Engineer: What is the target, and where does the binder sit?

Analyst: It is a bacterial protein containing a DUF4440 domain. A nanobody covers a site made of helices, strands and loops. All structures and binding effects here are computed, not measured.

Engineer: The target sequence is MSNDEQAIRTLIDTWMSASRRGDTAVVLDLMTDDVVFMTPGRPPFGKVAFAAMSAQMQNVQMEGTAEIEELQVAGDWAFVRNHLNITIRPPGEAAPVHYAGYTLTILRKDASGRWRLSRDANLVAPKV

The starting nanobody is QVQLVESGGGLVQPGGSLRLSCVASGFDTGLAIDNWFRQAPGKEREFVAGVRGGTGKTYYADSVKGRFTVSRDDAKNTVYLQMNSLKPEDTGVYYCKRIDVLLFGSLWGQGTQVTVSS

Predicted complex (target, then binder):
Amino acid sequence: MSNDEQAIRTLIDTWMSASRRGDTAVVLDLMTDDVVFMTPGRPPFGKVAFAAMSAQMQNVQMEGTAEIEELQVAGDWAFVRNHLNITIRPPGEAAPVHYAGYTLTILRKDASGRWRLSRDANLVAPKV
Amino acid sequence: QVQLVESGGGLVQPGGSLRLSCVASGFDTGLAIDNWFRQAPGKEREFVAGVRGGTGKTYYADSVKGRFTVSRDDAKNTVYLQMNSLKPEDTGVYYCKRIDVLLFGSLWGQGTQVTVSS
């Protein structure tokens, strides 16, 4: 495993753990200033919108995993294909609710050698 | 600025009806779970009803089943609570809450007063 591959795997782990604990400062530091997030049926959004929404929200405890199924490094660019599984228990439900799906994440290495998430296409959807 | 704003509360007689609205500002990721809670004076906030984005599945507290209906209008980023056959015990401040699965976060509205009395 290359140093770049190890750094990207660490980035994904840090993203997930920081998200679960509500550490928005850590999550924001893991993305480029020009990041673009994409979800089905909605307009793309960037770092400013991500930060504004996160600042107004209280953290919700969700169980989740991100399994890296594909990781390719090409110089200062990389992509990762993750399979996400997320479980929550919404109020009034007797059973947990499951979300799953893939993401395709583009990463960029800056001049200092630090990797950051630059583009994210998120295909997570509710399981039946 | 991201916020939830409830409206439609008021004074109504027993047996009457009200429709509450919760308008969300900001963008909609499509992975929200929207809920209504209520709080009577001197009591803790309690779950009333909820609806999932995407599937549209709804769920209700036993005390309101058959009388209340929750729904979403995705185009307006709005959640509704239709309250029928209202009883004095339905009196309280009604809050909406959005849980966003993508952002690992939730947000509360400021509430709207519902009073059921003769």

Which residues meet?

Analyst: Numbering each chain sequentially, without an antibody scheme, the binder's CDR3 lies against target Phe50, Met53, Met57 and Met62 and makes backbone hydrogen bonds along Gln58 to Val60. Binder Asp28 pairs with target Arg42, and several aromatics surround the target's Pro90 and Pro91. Each candidate is judged against the parent sequence, the best design so far.

Engineer: How does F104R, in CDR3, compare with the parent sequence?

Analyst: It matches it closely in predicted affinity and is not kept. Arginine loses phenylalanine's contact with target Arg20 and the backbone bond to Asn59, but retains Ser19, Met62 and the bond to Val60. Its long aliphatic stem may partly replace the ring.

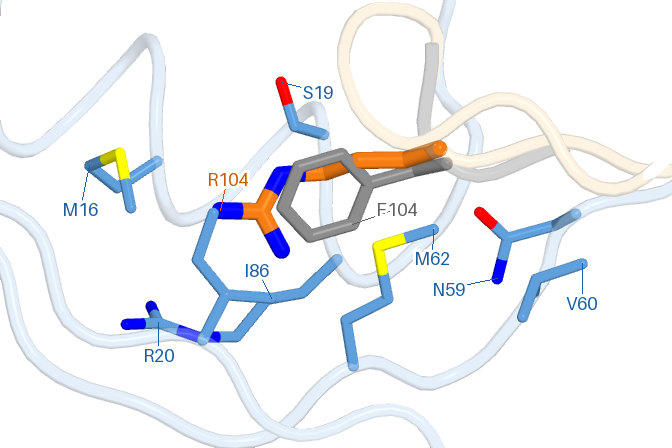
F104R beside target Ser19, Arg20, Val60 and Met62, with the old side chain gray, the new one orange and target residues blue. Each close-up shows one of several predicted models, with close polar atoms joined by dashes; the text goes by what most predictions agree on, which may be fewer bonds.

Engineer: Is S106T/L107S, further along CDR3, worse at binding?

Analyst: Yes, it is predicted to be worse. Threonine keeps the backbone bond to target Gln58 and adds Val60, but the small serine only grazes Gln56, where leucine rested. The binder shifts, loosening contacts with target Val60 and Ile88 elsewhere.

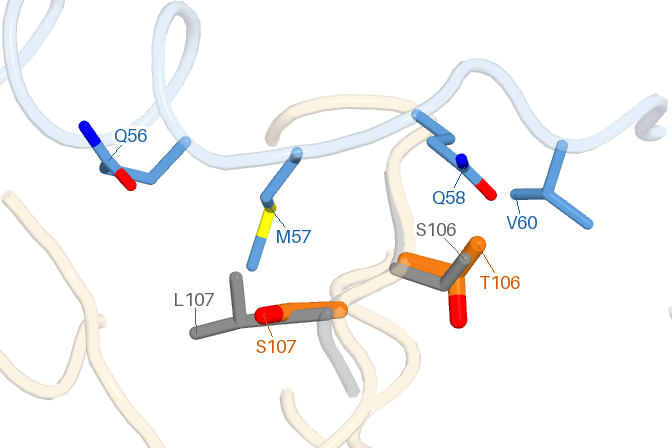
S106T/L107S with target Gln56, Gln58 and Val60.

Engineer: Does D28K/G105D undermine what the parent sequence does well?

Analyst: Yes, severely: predicted binding falls, and no reliable bound arrangement emerges. Lysine in CDR1 replaces the salt-bridge partner of target Arg42 with a like charge, while aspartate puts a charge in CDR3 near target Met57. Either could be responsible.

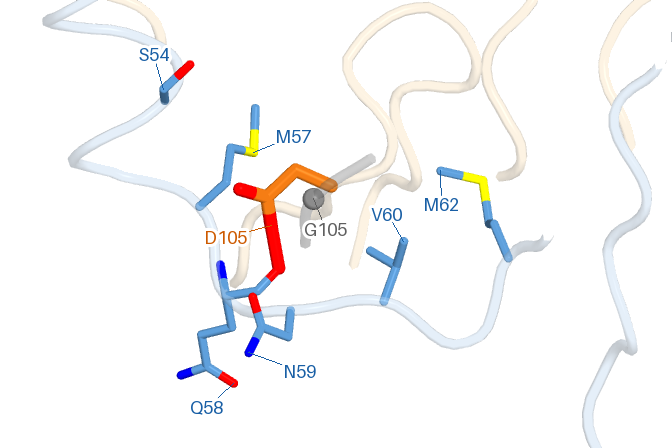
G105D near target Met57, Gln58 and Val60.

Engineer: Does G105L retain less affinity?

Analyst: No, predicted affinity is about the same, so glycine stays. Leucine reaches target Met53, Ser54 and Met57, which glycine cannot cover. However, binder Asp100 and Leu103 lose Met57, so it seems to trade one contact for another.

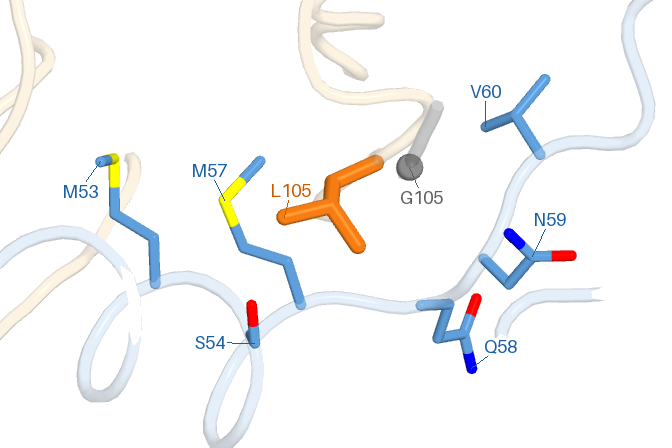
G105L with target Met53, Ser54 and Met57.

Engineer: Does D100L/G105Y, both in CDR3, strengthen binding?

Analyst: No, predicted binding gets weaker. Leucine adds target Met53 to aspartate's Met57 contact, and tyrosine meets Ser54 and Met57 and hydrogen-bonds to Thr24. Against that, binder Leu103 loses Met57 and binder Arg72 approaches target Arg42, a possible repulsion.

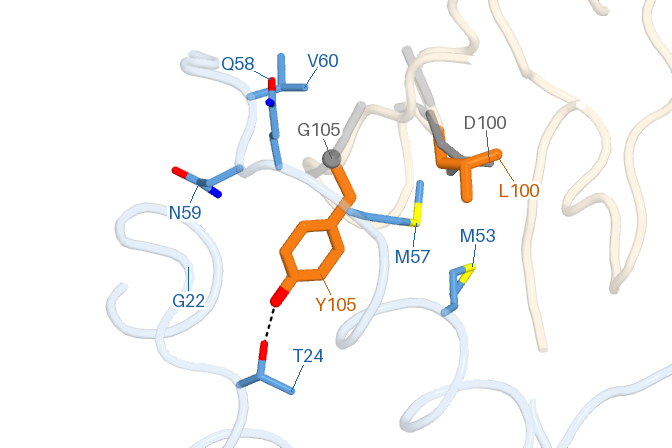
D100L/G105Y with target Thr24, Met53 and Met57.

Engineer: How does L31S/G105W compare?

Analyst: It falls far short in the prediction. Residue 31 in CDR1 goes from brushing target Tyr99 to bonding with it through the backbone. Tryptophan covers target Phe50, Met53, Ser54 and Met57, while binder Leu103 loses Phe50 and Met57. The large ring may be displacing a useful neighbor, though the serine could also contribute.

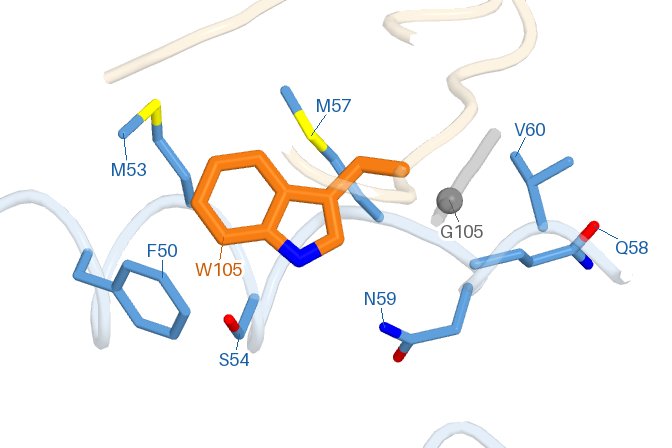
G105W with target Phe50, Met53 and Met57.

Engineer: Is F27R/G105W worse at binding?

Analyst: Yes, worse, as modelled. Phe27 in CDR1 lay against target Phe45, Ala49 and Met53, and arginine keeps only Phe45, plausibly a poor match for that nonpolar patch. Tryptophan again takes target Met57 from binder Leu103, so both swaps are suspect.

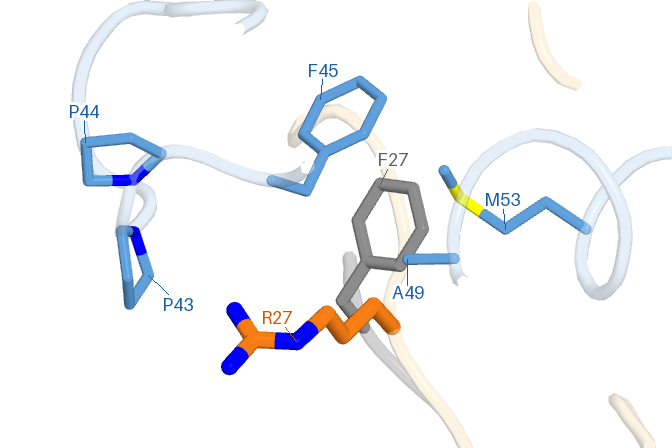
F27R with target Phe45, Ala49 and Met53.

Engineer: Does D28S/G105E undermine the parent sequence?

Analyst: Yes, predicted binding suffers. Serine hydrogen-bonds to the backbone of target Gly41 but gives up the Arg42 salt bridge. Glutamate bonds to target Ser54 and lies against Met57, which binder Asp100 and Leu103 lose. The new hydrogen bonds apparently do not cover the cost.

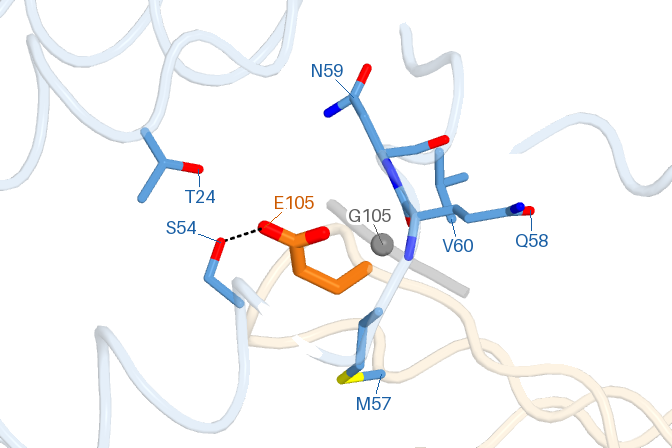
G105E with target Ser54, Met57 and Gln58.

Engineer: Does G30L/F104W retain less affinity?

Analyst: No, it is predicted to hold more, and it becomes the parent sequence. Tryptophan preserves all of phenylalanine's contacts and extends to target Met16, while binder Ile99 gains target Ile88. Leucine in CDR1 only skims target Pro40 and Gly41, as glycine did Arg42. Fuller nonpolar burial by the larger ring is plausible, but the swaps are not separated.

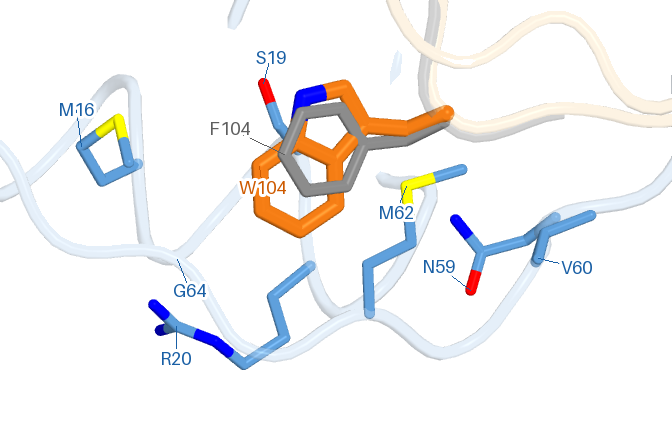
F104W with target Met16, Ser19, Arg20 and Met62.

Engineer: Does V101M/W104Y, in CDR3, strengthen binding?

Analyst: No, it is expected to weaken it. Methionine exchanges target Met62 for Ile88. Tyrosine gains target Ile86 but loses Met16, Arg20 and the Asn59 backbone bond, so it may fill that space less well than tryptophan.

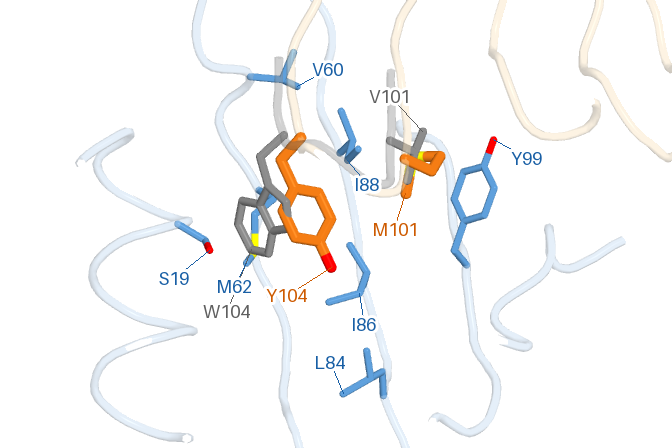
V101M/W104Y with target Met62, Ile86, Ile88 and Tyr99.

Engineer: How does L102G/W104F compare?

Analyst: Its predicted affinity falls short. Glycine removes leucine's contact with target Thr39 and may make CDR3 floppier. Phenylalanine, like tyrosine, reaches target Ile86 but misses Met16, Arg20 and the Asn59 bond. The loss could come from either swap.

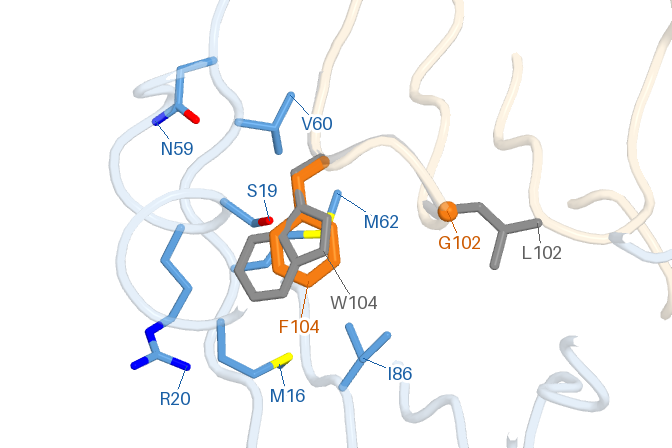
L102G/W104F with target Met16, Arg20, Met62 and Ile86.

Engineer: Is F27Y/I33E, in CDR1, worse at binding?

Analyst: No, the predictions are comparable, and the parent sequence stays. Tyrosine keeps target Met53 and adds Met57. Glutamate still lies against target Ile88 and Pro90, and replaces isoleucine's nonpolar contact with Tyr99 by a hydrogen bond, which may offset the cost of its charge.

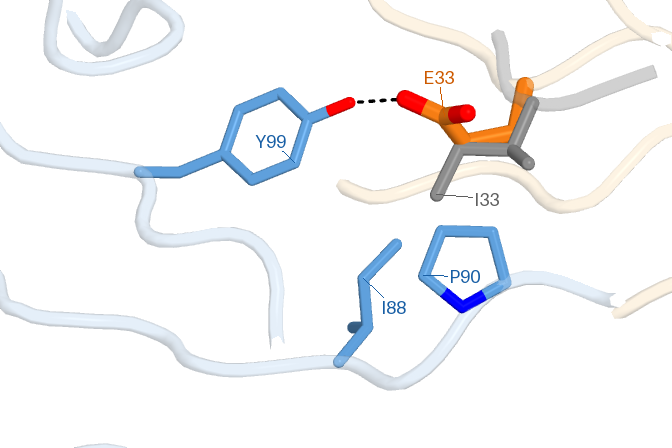
I33E with target Ile88, Pro90 and Tyr99.

Engineer: Does T55I, in CDR2, undermine the parent sequence?

Analyst: No, it builds on it in predicted binding and is carried forward. Threonine hardly reaches target Pro126 in the parent sequence, whereas isoleucine settles against it, a sensible pairing with a nonpolar ring. Binder Leu30 also reaches Pro126, and binder Arg52 gains hydrogen bonds to target Tyr99 and the His98 backbone.

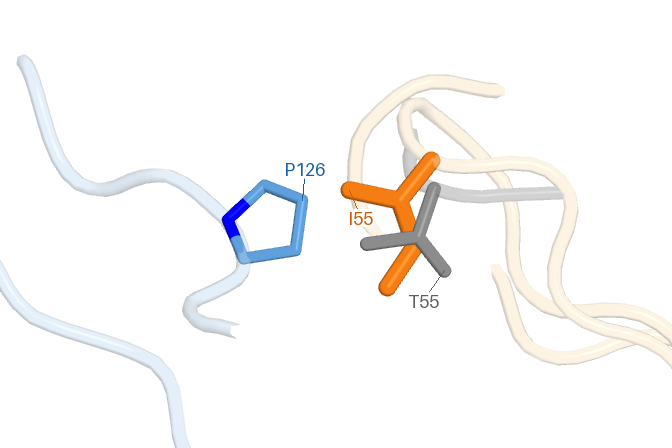
T55I beside target Pro126.

Engineer: Does D100W retain less affinity?

Analyst: Yes, less, by prediction. In the current parent sequence, aspartate touches target Met57 and forms a salt bridge with Arg42. Tryptophan keeps only Met57, and binder Arg52 loses both new hydrogen bonds. Those polar losses probably outweigh the nonpolar contacts gained in CDR1.

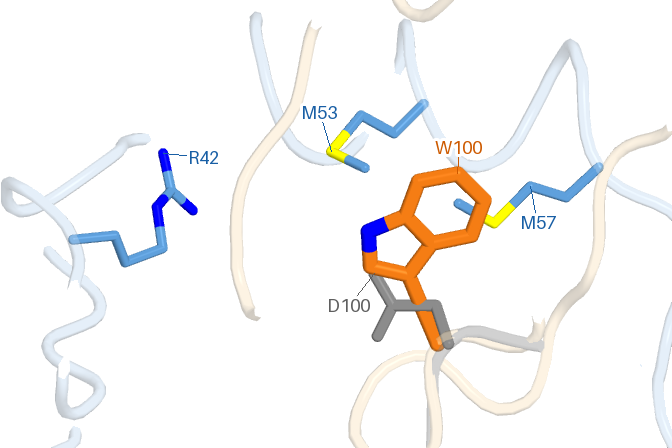
D100W with target Arg42 and Met57.

Engineer: Does S106N/L107M strengthen binding?

Analyst: No, modelled binding gets weaker. The local contacts do not explain it: the backbone bond to target Gln58 and the Gln56 contact survive, and asparagine adds Val60. The losses lie elsewhere, including hydrogen bonds from binder Val2 to target Gln56 and binder Arg52 to target Tyr99.

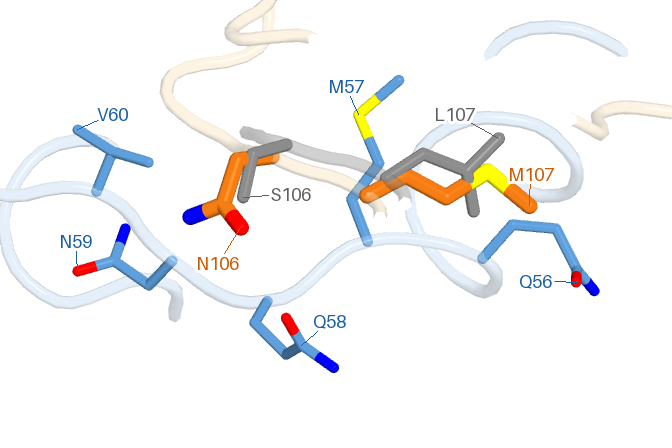
S106N/L107M with target Gln56, Gln58 and Val60.

Engineer: How does D28T compare?

Analyst: It matches the parent sequence closely in predicted affinity and is not adopted. Aspartate now rests against target Gly41 and Arg42 without a salt bridge, which may be why it is dispensable. Threonine draws back from both. Binder Phe27 gains target Arg42 and Pro43, while binder Leu30 loses target Pro40 and Pro126.

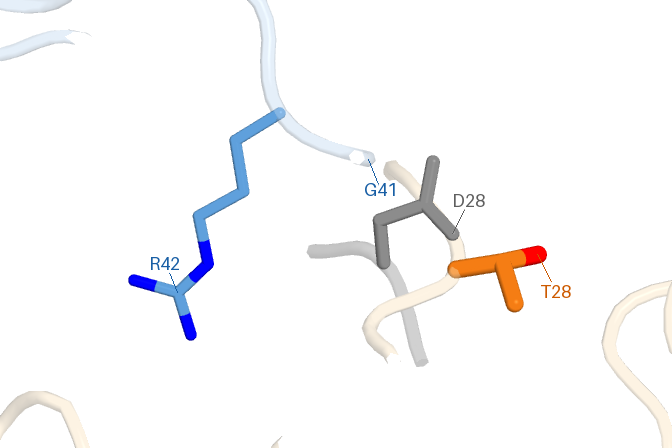
D28T with target Gly41 and Arg42.

Engineer: Is D28T/L103F worse at binding?

Analyst: No, it is predicted to be better and becomes the parent sequence. Threonine again makes little contact. Phenylalanine in CDR3 keeps leucine's contacts with target Phe50, Met53 and Met57 and adds Phe45. Since D28T alone is neutral, the gain probably comes from the ring filling this aromatic and methionine-rich patch.

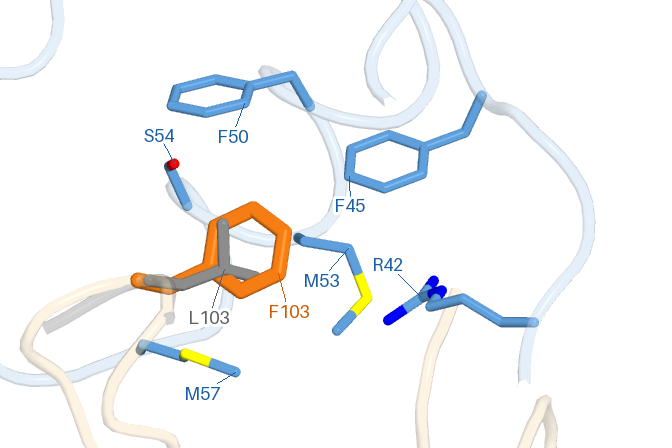
L103F with target Phe45, Phe50, Met53 and Met57.

Engineer: Does I33V undermine the parent sequence?

Analyst: Yes, predicted binding drops sharply. One carbon shorter, valine keeps target Pro90 but loses Tyr99. Binder Leu31 also loses target Ala125, and binder Arg52 its bond to the target's His98 backbone. Glutamate reached Tyr99 and was tolerated alongside F27Y, so reach may matter more here than hydrophobicity.

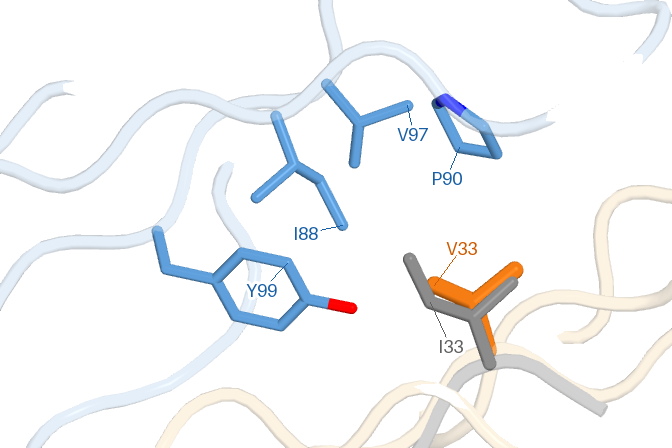
I33V with target Pro90 and Tyr99.

Engineer: Which design comes out best overall?

Analyst: The one carrying D28T/G30L/T55I/L103F/F104W, with a confidently modelled interface and far better predicted binding than the start.

Its sequence is QVQLVESGGGLVQPGGSLRLSCVASGFTTLLAIDNWFRQAPGKEREFVAGVRGGIGKTYYADSVKGRFTVSRDDAKNTVYLQMNSLKPEDTGVYYCKRIDVLFWGSLWGQGTQVTVSS

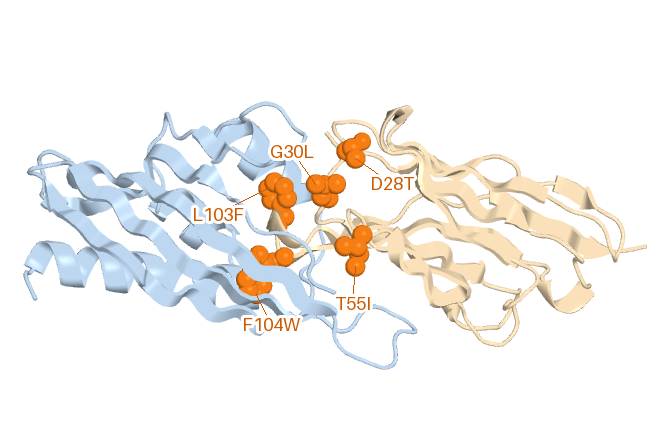
The final complex, with the target pale blue, the binder pale orange and side chains that differ from the start as orange spheres.

Engineer: What does this target want from a binder?

Analyst: The predictions favor large aromatics in CDR3: phenylalanine at 103 against target Phe45, Phe50, Met53 and Met57, and probably tryptophan at 104 against Met16, Ser19, Arg20 and Met62. They also favor isoleucine at binder position 55 against target Pro126, and a side chain at 33 long enough to reach target Tyr99. The best design retains the backbone bonds along target Gln58 to Val60 and the aromatics around Pro90 and Pro91.

They disfavor shortening binder Ile33 or replacing Asp100 with tryptophan, and neither paired change at 106 and 107 helps. Nothing improves on binder Gly105: leucine is neutral, and aromatic or acidic residues there appear only in poorer candidates, always with a second swap. Positive charges at binder 27 or 28, near target Arg42, are suspect with the same caveat. An added contact seems to be worth little when it displaces one the binder already has.